Client: My target is the PAH domain of Caenorhabditis elegans SIN-3: GPPRVDEALAYLRVIKSTFSSDVPVYHRFLEIMKDFRAQRIETPDVIEQVAELLYDSPELVLGFNTFLPTG

My starting design is a 75-residue minibinder: SQKEEFIEAARKYYERVAATGSPEFFMRALTRLVVGYILFKKIKKANPNMSFEEIMKRVKKELDKLEKKHDEANQ

Backbone model:
């Protein structure tokens, strides 16, 4: 099932906290996703770029699924 | 190269998922592929002479472990 609102808000705080001292990483992640939604880059590009960006933090990538409606 | 082999396998997988018409399922698959690629790069770096088949076996094993740990932490 979908995540509860409280859990989603807690996760967003963890993401912001994790990137609080590395604002460029957070902004770069958002730009990659924006480029993907706008179809400026394709799925292989997303895989390579996000993997390079979050190489040391794969758990943060998995956390993104918490905001998706299925579980 | 082994990188190209990974990307080709990933492309086939996400194309199958995209054909099912479930955007949520596609986004889950994309997330899984990104984590898988991170693991692939780490294992290959630590084991430069390891075969592609063996790397992928380890990737699958480690990915399953991470997903279980993540699911337990969020339940």
């Amino acid at each position: 099932g979908p995540p509860r609102v409280d859990e989603a808000l807690a996760y967003l705080r963890v993401i912001k906290s994790t990137f609080s001292s590395d604002v460029p990483v957070y902004h770069r992640f958002l730009e990659i996703m924006k480029d993907f939604r706008a179809q400026r880059i394709e799925t292989p590009d997303v895989i390579e770029q996000v993997a390079e960006l979050l190489y040391d933090s794969p758990e943060l990538v998995l956390g993104f699924n918490t905001f998706l409606p299925t579980g | 190269s082994q990188k190209e082999e990974f990307i080709e396998a990933a492309r086939k997988y996400y194309e199958r998922v995209a054909a099912t018409g479930s955007p949520e399922f596609f986004m889950r698959a994309l997330t899984r592929l990104v984590v898988g690629y991170i693991l692939f790069k780490k294992i290959k770096k630590a084991n430069p002479n390891m075969s592609f088949e063996e790397i992928m076996k380890r990737v699958k094993k480690e990915l399953d472990k991470l997903e279980k740990k993540h699911d337990e932490a969020n339940q």

How does it sit?

Consultant: Binder helix 2 lies across target I47, V50, A51, V61 and L62. Helix 1 meets target T43, P44 and E48, and helix 3 touches target L62. All structures and binding changes here are computed predictions, unconfirmed by measurement.

Client: Mutated positions are always the binder's, and their partners the target's. V35 touches V61 and L62; K42 hydrogen-bonds to Y55's backbone. Could you check whether V to I at position 35 with K to E at position 42 makes a stronger predicted partner?

Consultant: No, a much weaker one is predicted, so the start remains the current lead. No reliable pose emerges to show which mutation is responsible.

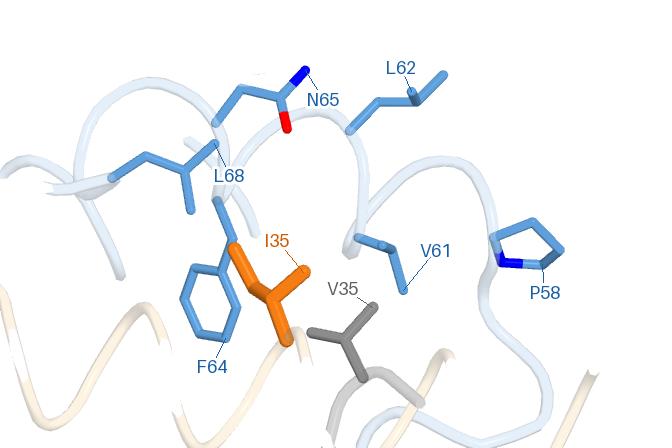
V to I at position 35 near target V61 and L62, with the old side chain gray, the new orange and target residues blue. Each close-up shows one of several predicted models, with close polar atoms joined by dashes; the description keeps to bonds found in a majority of the models.

Client: T31 touches V61 and L62 and hydrogen-bonds to N65. True or false: T to N at position 31 boosts predicted affinity.

Consultant: True, predicted affinity rises sharply, and this becomes the current lead. N31 keeps V61 and the N65 bond, while binder R28 gains bonds to the backbone of L68 and P69. Asparagine's longer polar side chain may seat the helix better.

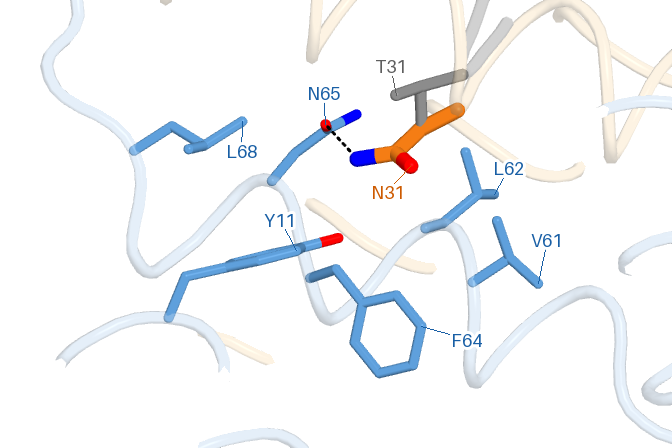
T to N at position 31, near target V61 and N65.

Client: M27 touches L68; E67 grazes L62. Report the expected outcome of M to Q at position 27 with E to V at position 67.

Consultant: Likely comparable to the current lead, which stays. Q27 meets T66 and V67 meets L62, but contacts lost elsewhere may offset these.

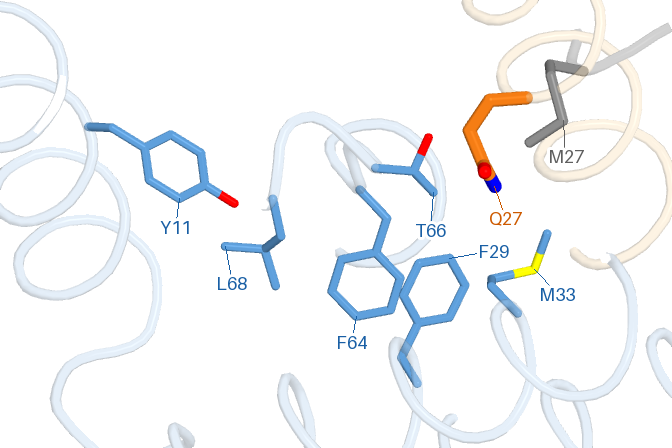
M to Q at position 27, near target T66 and L68.

Client: I7 touches P44; V35 touches P58, V61 and L62. Would I regret ordering I to L at position 7 with V to A at position 35?

Consultant: Probably; predicted binding gets worse. L7 moves to I47 and E48, while A35 loses V61. Alanine may be too small for that hydrophobic patch.

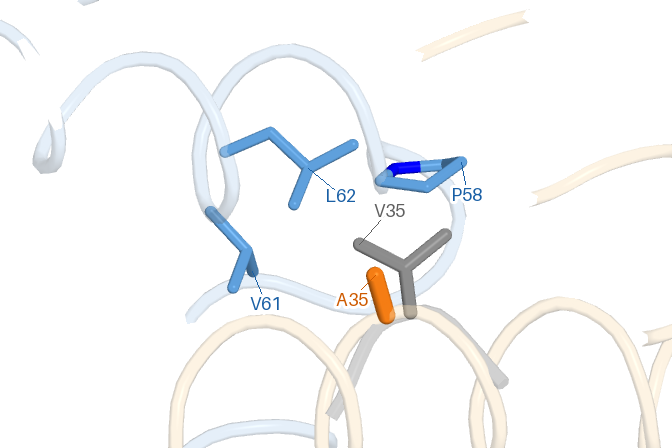
V to A at position 35, near target P58, V61 and L62.

Client: E24 touches P69, V35 that same patch, and H70 L62. Is combining E to V at position 24, V to S at position 35 and H to F at position 70 deleterious?

Consultant: Yes, it is predicted to be severely deleterious. Its placement is uncertain, so contacts explain nothing, though polar serine may suit the patch poorly.

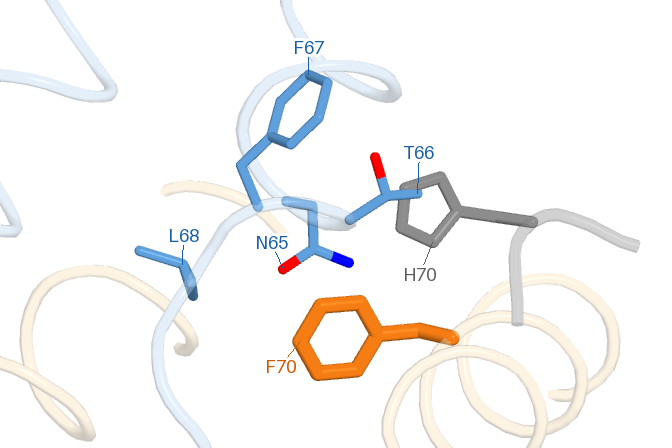
H to F at position 70, near target T66 and F67, with the old binder overlaid on the new pose.

Client: M27 touches L68; V34 touches I47, V50, A51 and V61. Could you check whether M to Q at position 27 with V to I at position 34 makes a stronger predicted partner?

Consultant: No, an equivalent one is predicted, so neither is kept. Q27 retains L68, and I34 retains all but A51, suggesting room for a slightly larger hydrophobic residue.

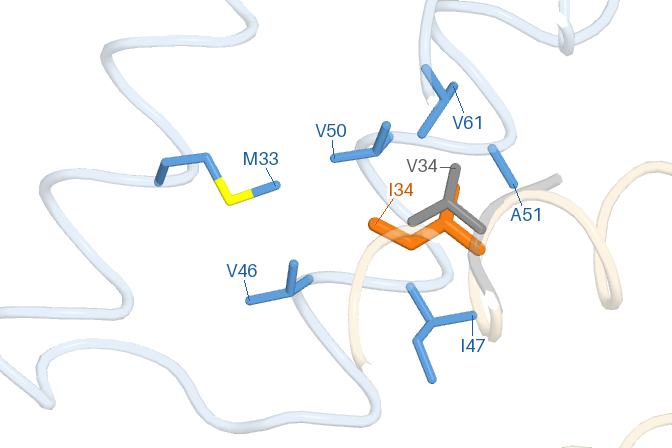
V to I at position 34, near target I47, V50 and V61.

Client: Y14 touches T43, P44 and I47. True or false: Y to F at position 14 raises predicted affinity.

Consultant: False; predicted affinity falls steeply. F14 touches F36 and T43, and contacts along binder helix 2 rearrange. Only a hydroxyl is removed, and the contacts don't clearly explain so large a drop.

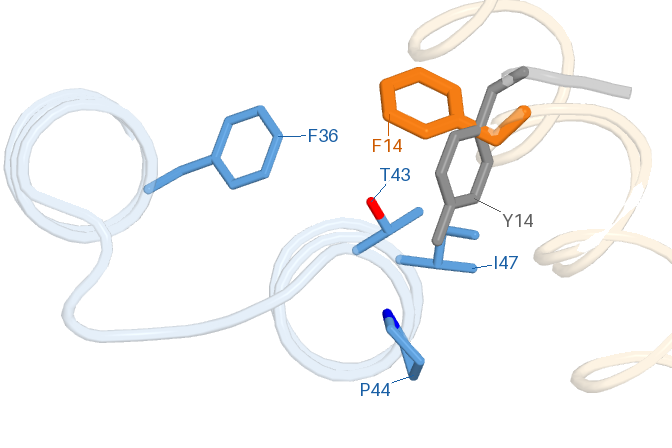
Y to F at position 14, near target F36, T43 and P44.

Client: K3 forms a salt bridge with E48, N31 bonds to N65, and H70 touches L62. Report the expected outcome of K to Y at position 3, N to V at position 31 and H to M at position 70.

Consultant: Likely greatly impaired against the current lead. Y3 has no stable partner, V31 touches N65 without bonding, and M70 keeps L62. Losing both polar interactions is a plausible cause.

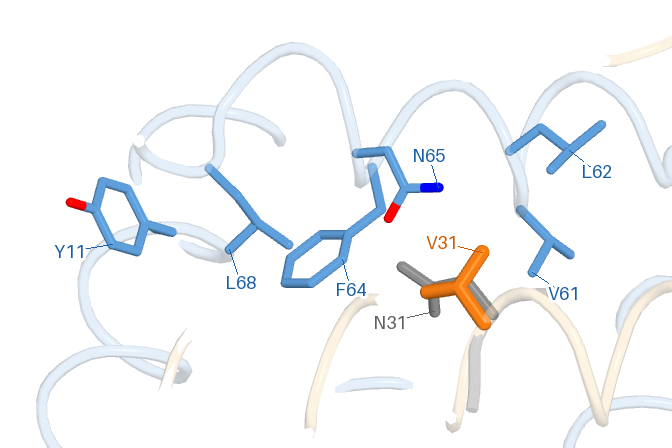
N to V at position 31, near target V61, F64 and N65.

Client: I7 touches P44, and M27 touches L68. Would I regret ordering I to L at position 7 with M to Q at position 27?

Consultant: Not really; predicted binding is unchanged, as is the current lead. L7 adds I47 and E48, and Q27 hydrogen-bonds to R37, but binder Y14 loses P44 and I47, perhaps cancelling the gains.

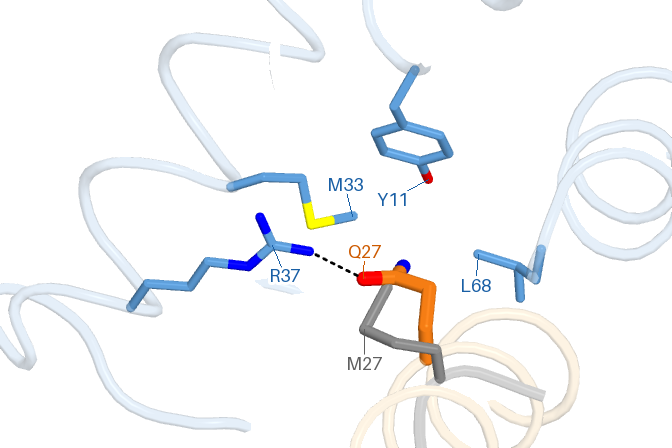
M to Q at position 27, near target R37 and L68.

Client: N31 touches V61 and bonds to N65. Is N to G at position 31 deleterious?

Consultant: Yes, strongly so in the prediction. G31 only brushes V61 and F64. Glycine has no side chain to bond with and may also loosen the helix.

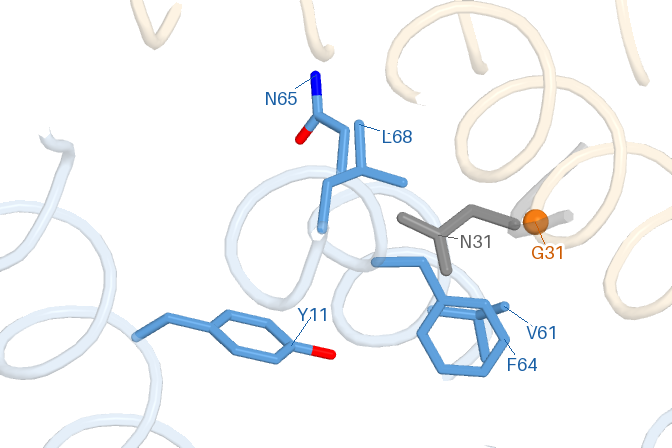
N to G at position 31, near target V61, F64 and N65.

Client: Y14 touches T43, P44 and I47; M27 touches L68; L33 touches I47. Could you check whether Y to L at position 14, M to Q at position 27 and L to T at position 33 make a stronger predicted partner?

Consultant: Yes, a stronger one is predicted, and this variant becomes the current lead. L14 keeps T43, T33 keeps I47, and Q27 bonds to T66 and touches F67. Binder F26 and L30 gain target F36 and M33, respectively. Better overall packing may explain it, but no single mutation can be credited.

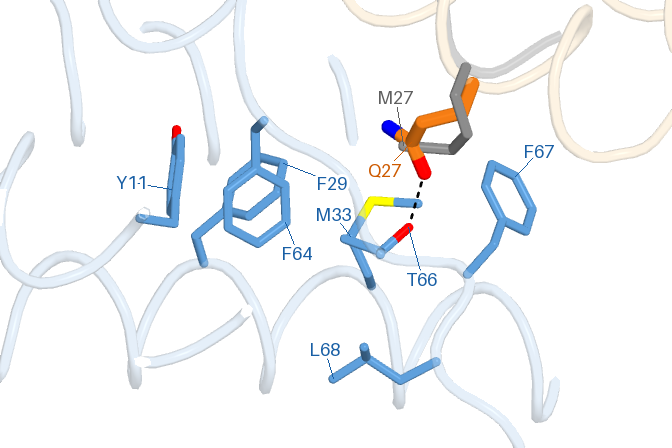
M to Q at position 27, near target T66 and F67.

Client: Now P23 touches F67, N31 bonds to the backbone of V61 and F64, and V34 touches I47, V50, A51 and V61. True or false: P to W at position 23, N to M at position 31 and V to Y at position 34 boost predicted affinity.

Consultant: False; predicted affinity drops sharply, and the binder sits differently. W23 meets R4 and F36, M31 meets Y11 and F29, and Y34 reaches I15, F29 and L53. The bulkier residues probably cannot fit the previous arrangement.

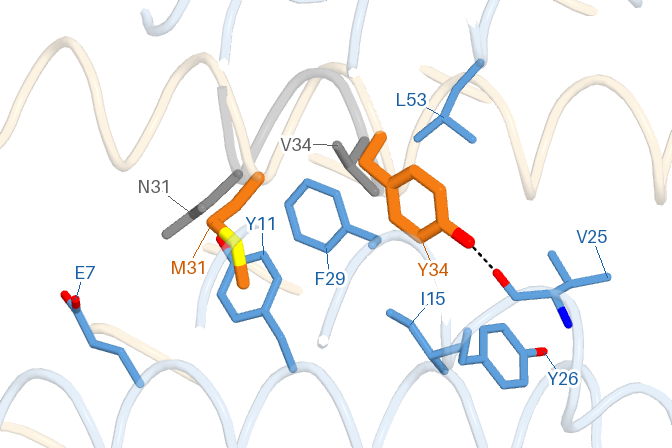
V to Y at position 34 and N to M at position 31, near target Y11 and F29, with the old binder overlaid on the new pose.

Client: I7 touches P44 and I47; V34 has the partners just named. Report the expected outcome of I to L at position 7 with V to I at position 34.

Consultant: Likely slightly improved, making this the current lead. L7 adds E48, I34 gives up A51, and binder L30 gains F36. The fit may be a little snugger, though earlier variants carrying either mutation show no gain.

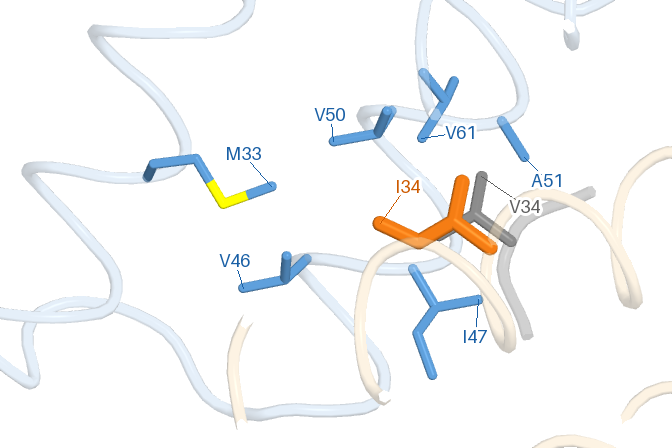
V to I at position 34, near target I47, V50 and A51.

Client: Here Q27 bonds to R37, N31 bonds to N65, and H70 touches L62. Would I regret ordering Q to M at position 27, N to G at position 31 and H to F at position 70?

Consultant: Probably; predicted binding gets much worse. M27 loses the R37 bond, G31 holds N65 only through a backbone bond, and F70 adds G63 and T66. Glycine is the likeliest cause, given its effect alone.

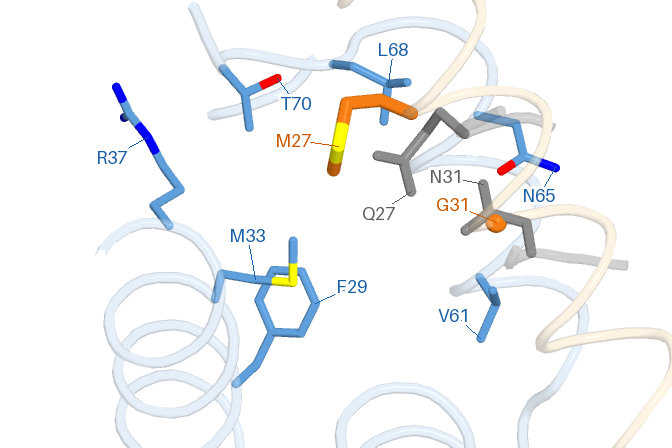
Q to M at position 27 and N to G at position 31, near target R37 and N65.

Client: N31 bonds to N65; I38 touches A51, Y55 and P58; K41 grazes E48 and Y55. Is combining N to I at position 31, I to W at position 38 and K to N at position 41 deleterious?

Consultant: Yes, a large loss is predicted. The binder shifts: I31 meets F67, W38 meets L54 and V61, and N41 has no lasting contact. Losing the N65 bond while adding tryptophan's bulk may displace the helix.

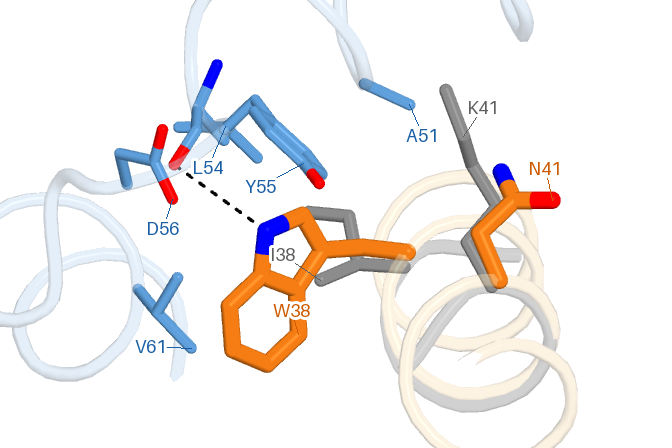
I to W at position 38 and K to N at position 41, near target L54 and Y55, with the old binder overlaid on the new pose.

Client: K42 lies against Y55 and bonds to its backbone; H70 touches L62. Could you check whether K to V at position 42 with H to F at position 70 makes a stronger predicted partner?

Consultant: No, a far weaker one is expected, with no dependable pose. Valine cannot supply lysine's side-chain bond, which may matter, but either mutation could be responsible.

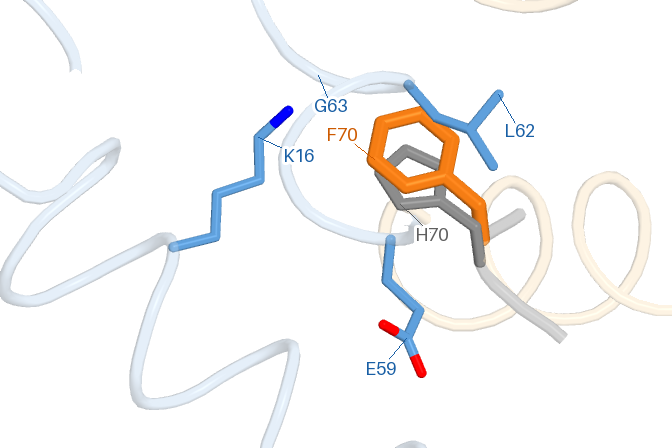
H to F at position 70, near target E59 and L62, with the old binder overlaid on the new pose.

Client: Which variant is best overall?

Consultant: The current lead, predicted to bind far better than the start: SQKEEFLEAARKYLERVAATGSPEFFQRALNRTIVGYILFKKIKKANPNMSFEEIMKRVKKELDKLEKKHDEANQ

It carries binder L7, L14, Q27, N31, T33 and I34, and its interface is modelled with confidence.

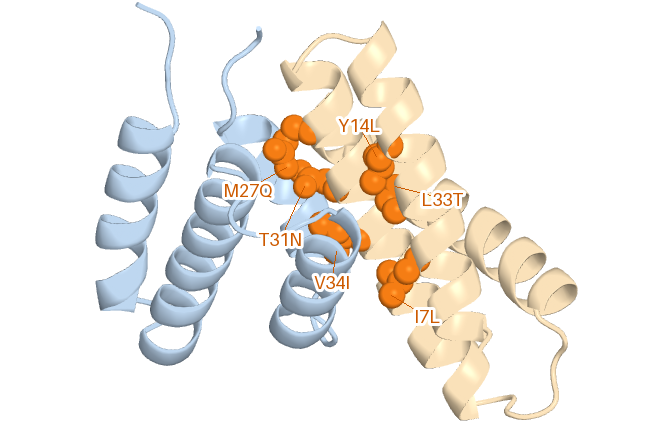
The whole final complex, target pale blue and binder pale orange, with side chains that differ from the start as orange spheres.

Client: What does this target want from a binder?

Consultant: The predictions favor a helix laying medium-sized hydrophobic residues, binder L30, I34, V35 and I38, across target M33, I47, V50, P58 and V61. The clearest preference is asparagine at binder position 31, bonding to target N65. Around this core, binder L7 packs against target P44 and I47, while binder K3 and Y37 make polar contacts with E48, Q27 with R37, and K42 with Y55.

They disfavor glycine at position 31 and phenylalanine at 14, although leucine at 14 is accepted in combination. Less certainly, because those mutations come in groups, they argue against other replacements for binder N31, large aromatics at 34 or 38, small residues at 35, phenylalanine at 70, and losing the lysine at 3 or 42.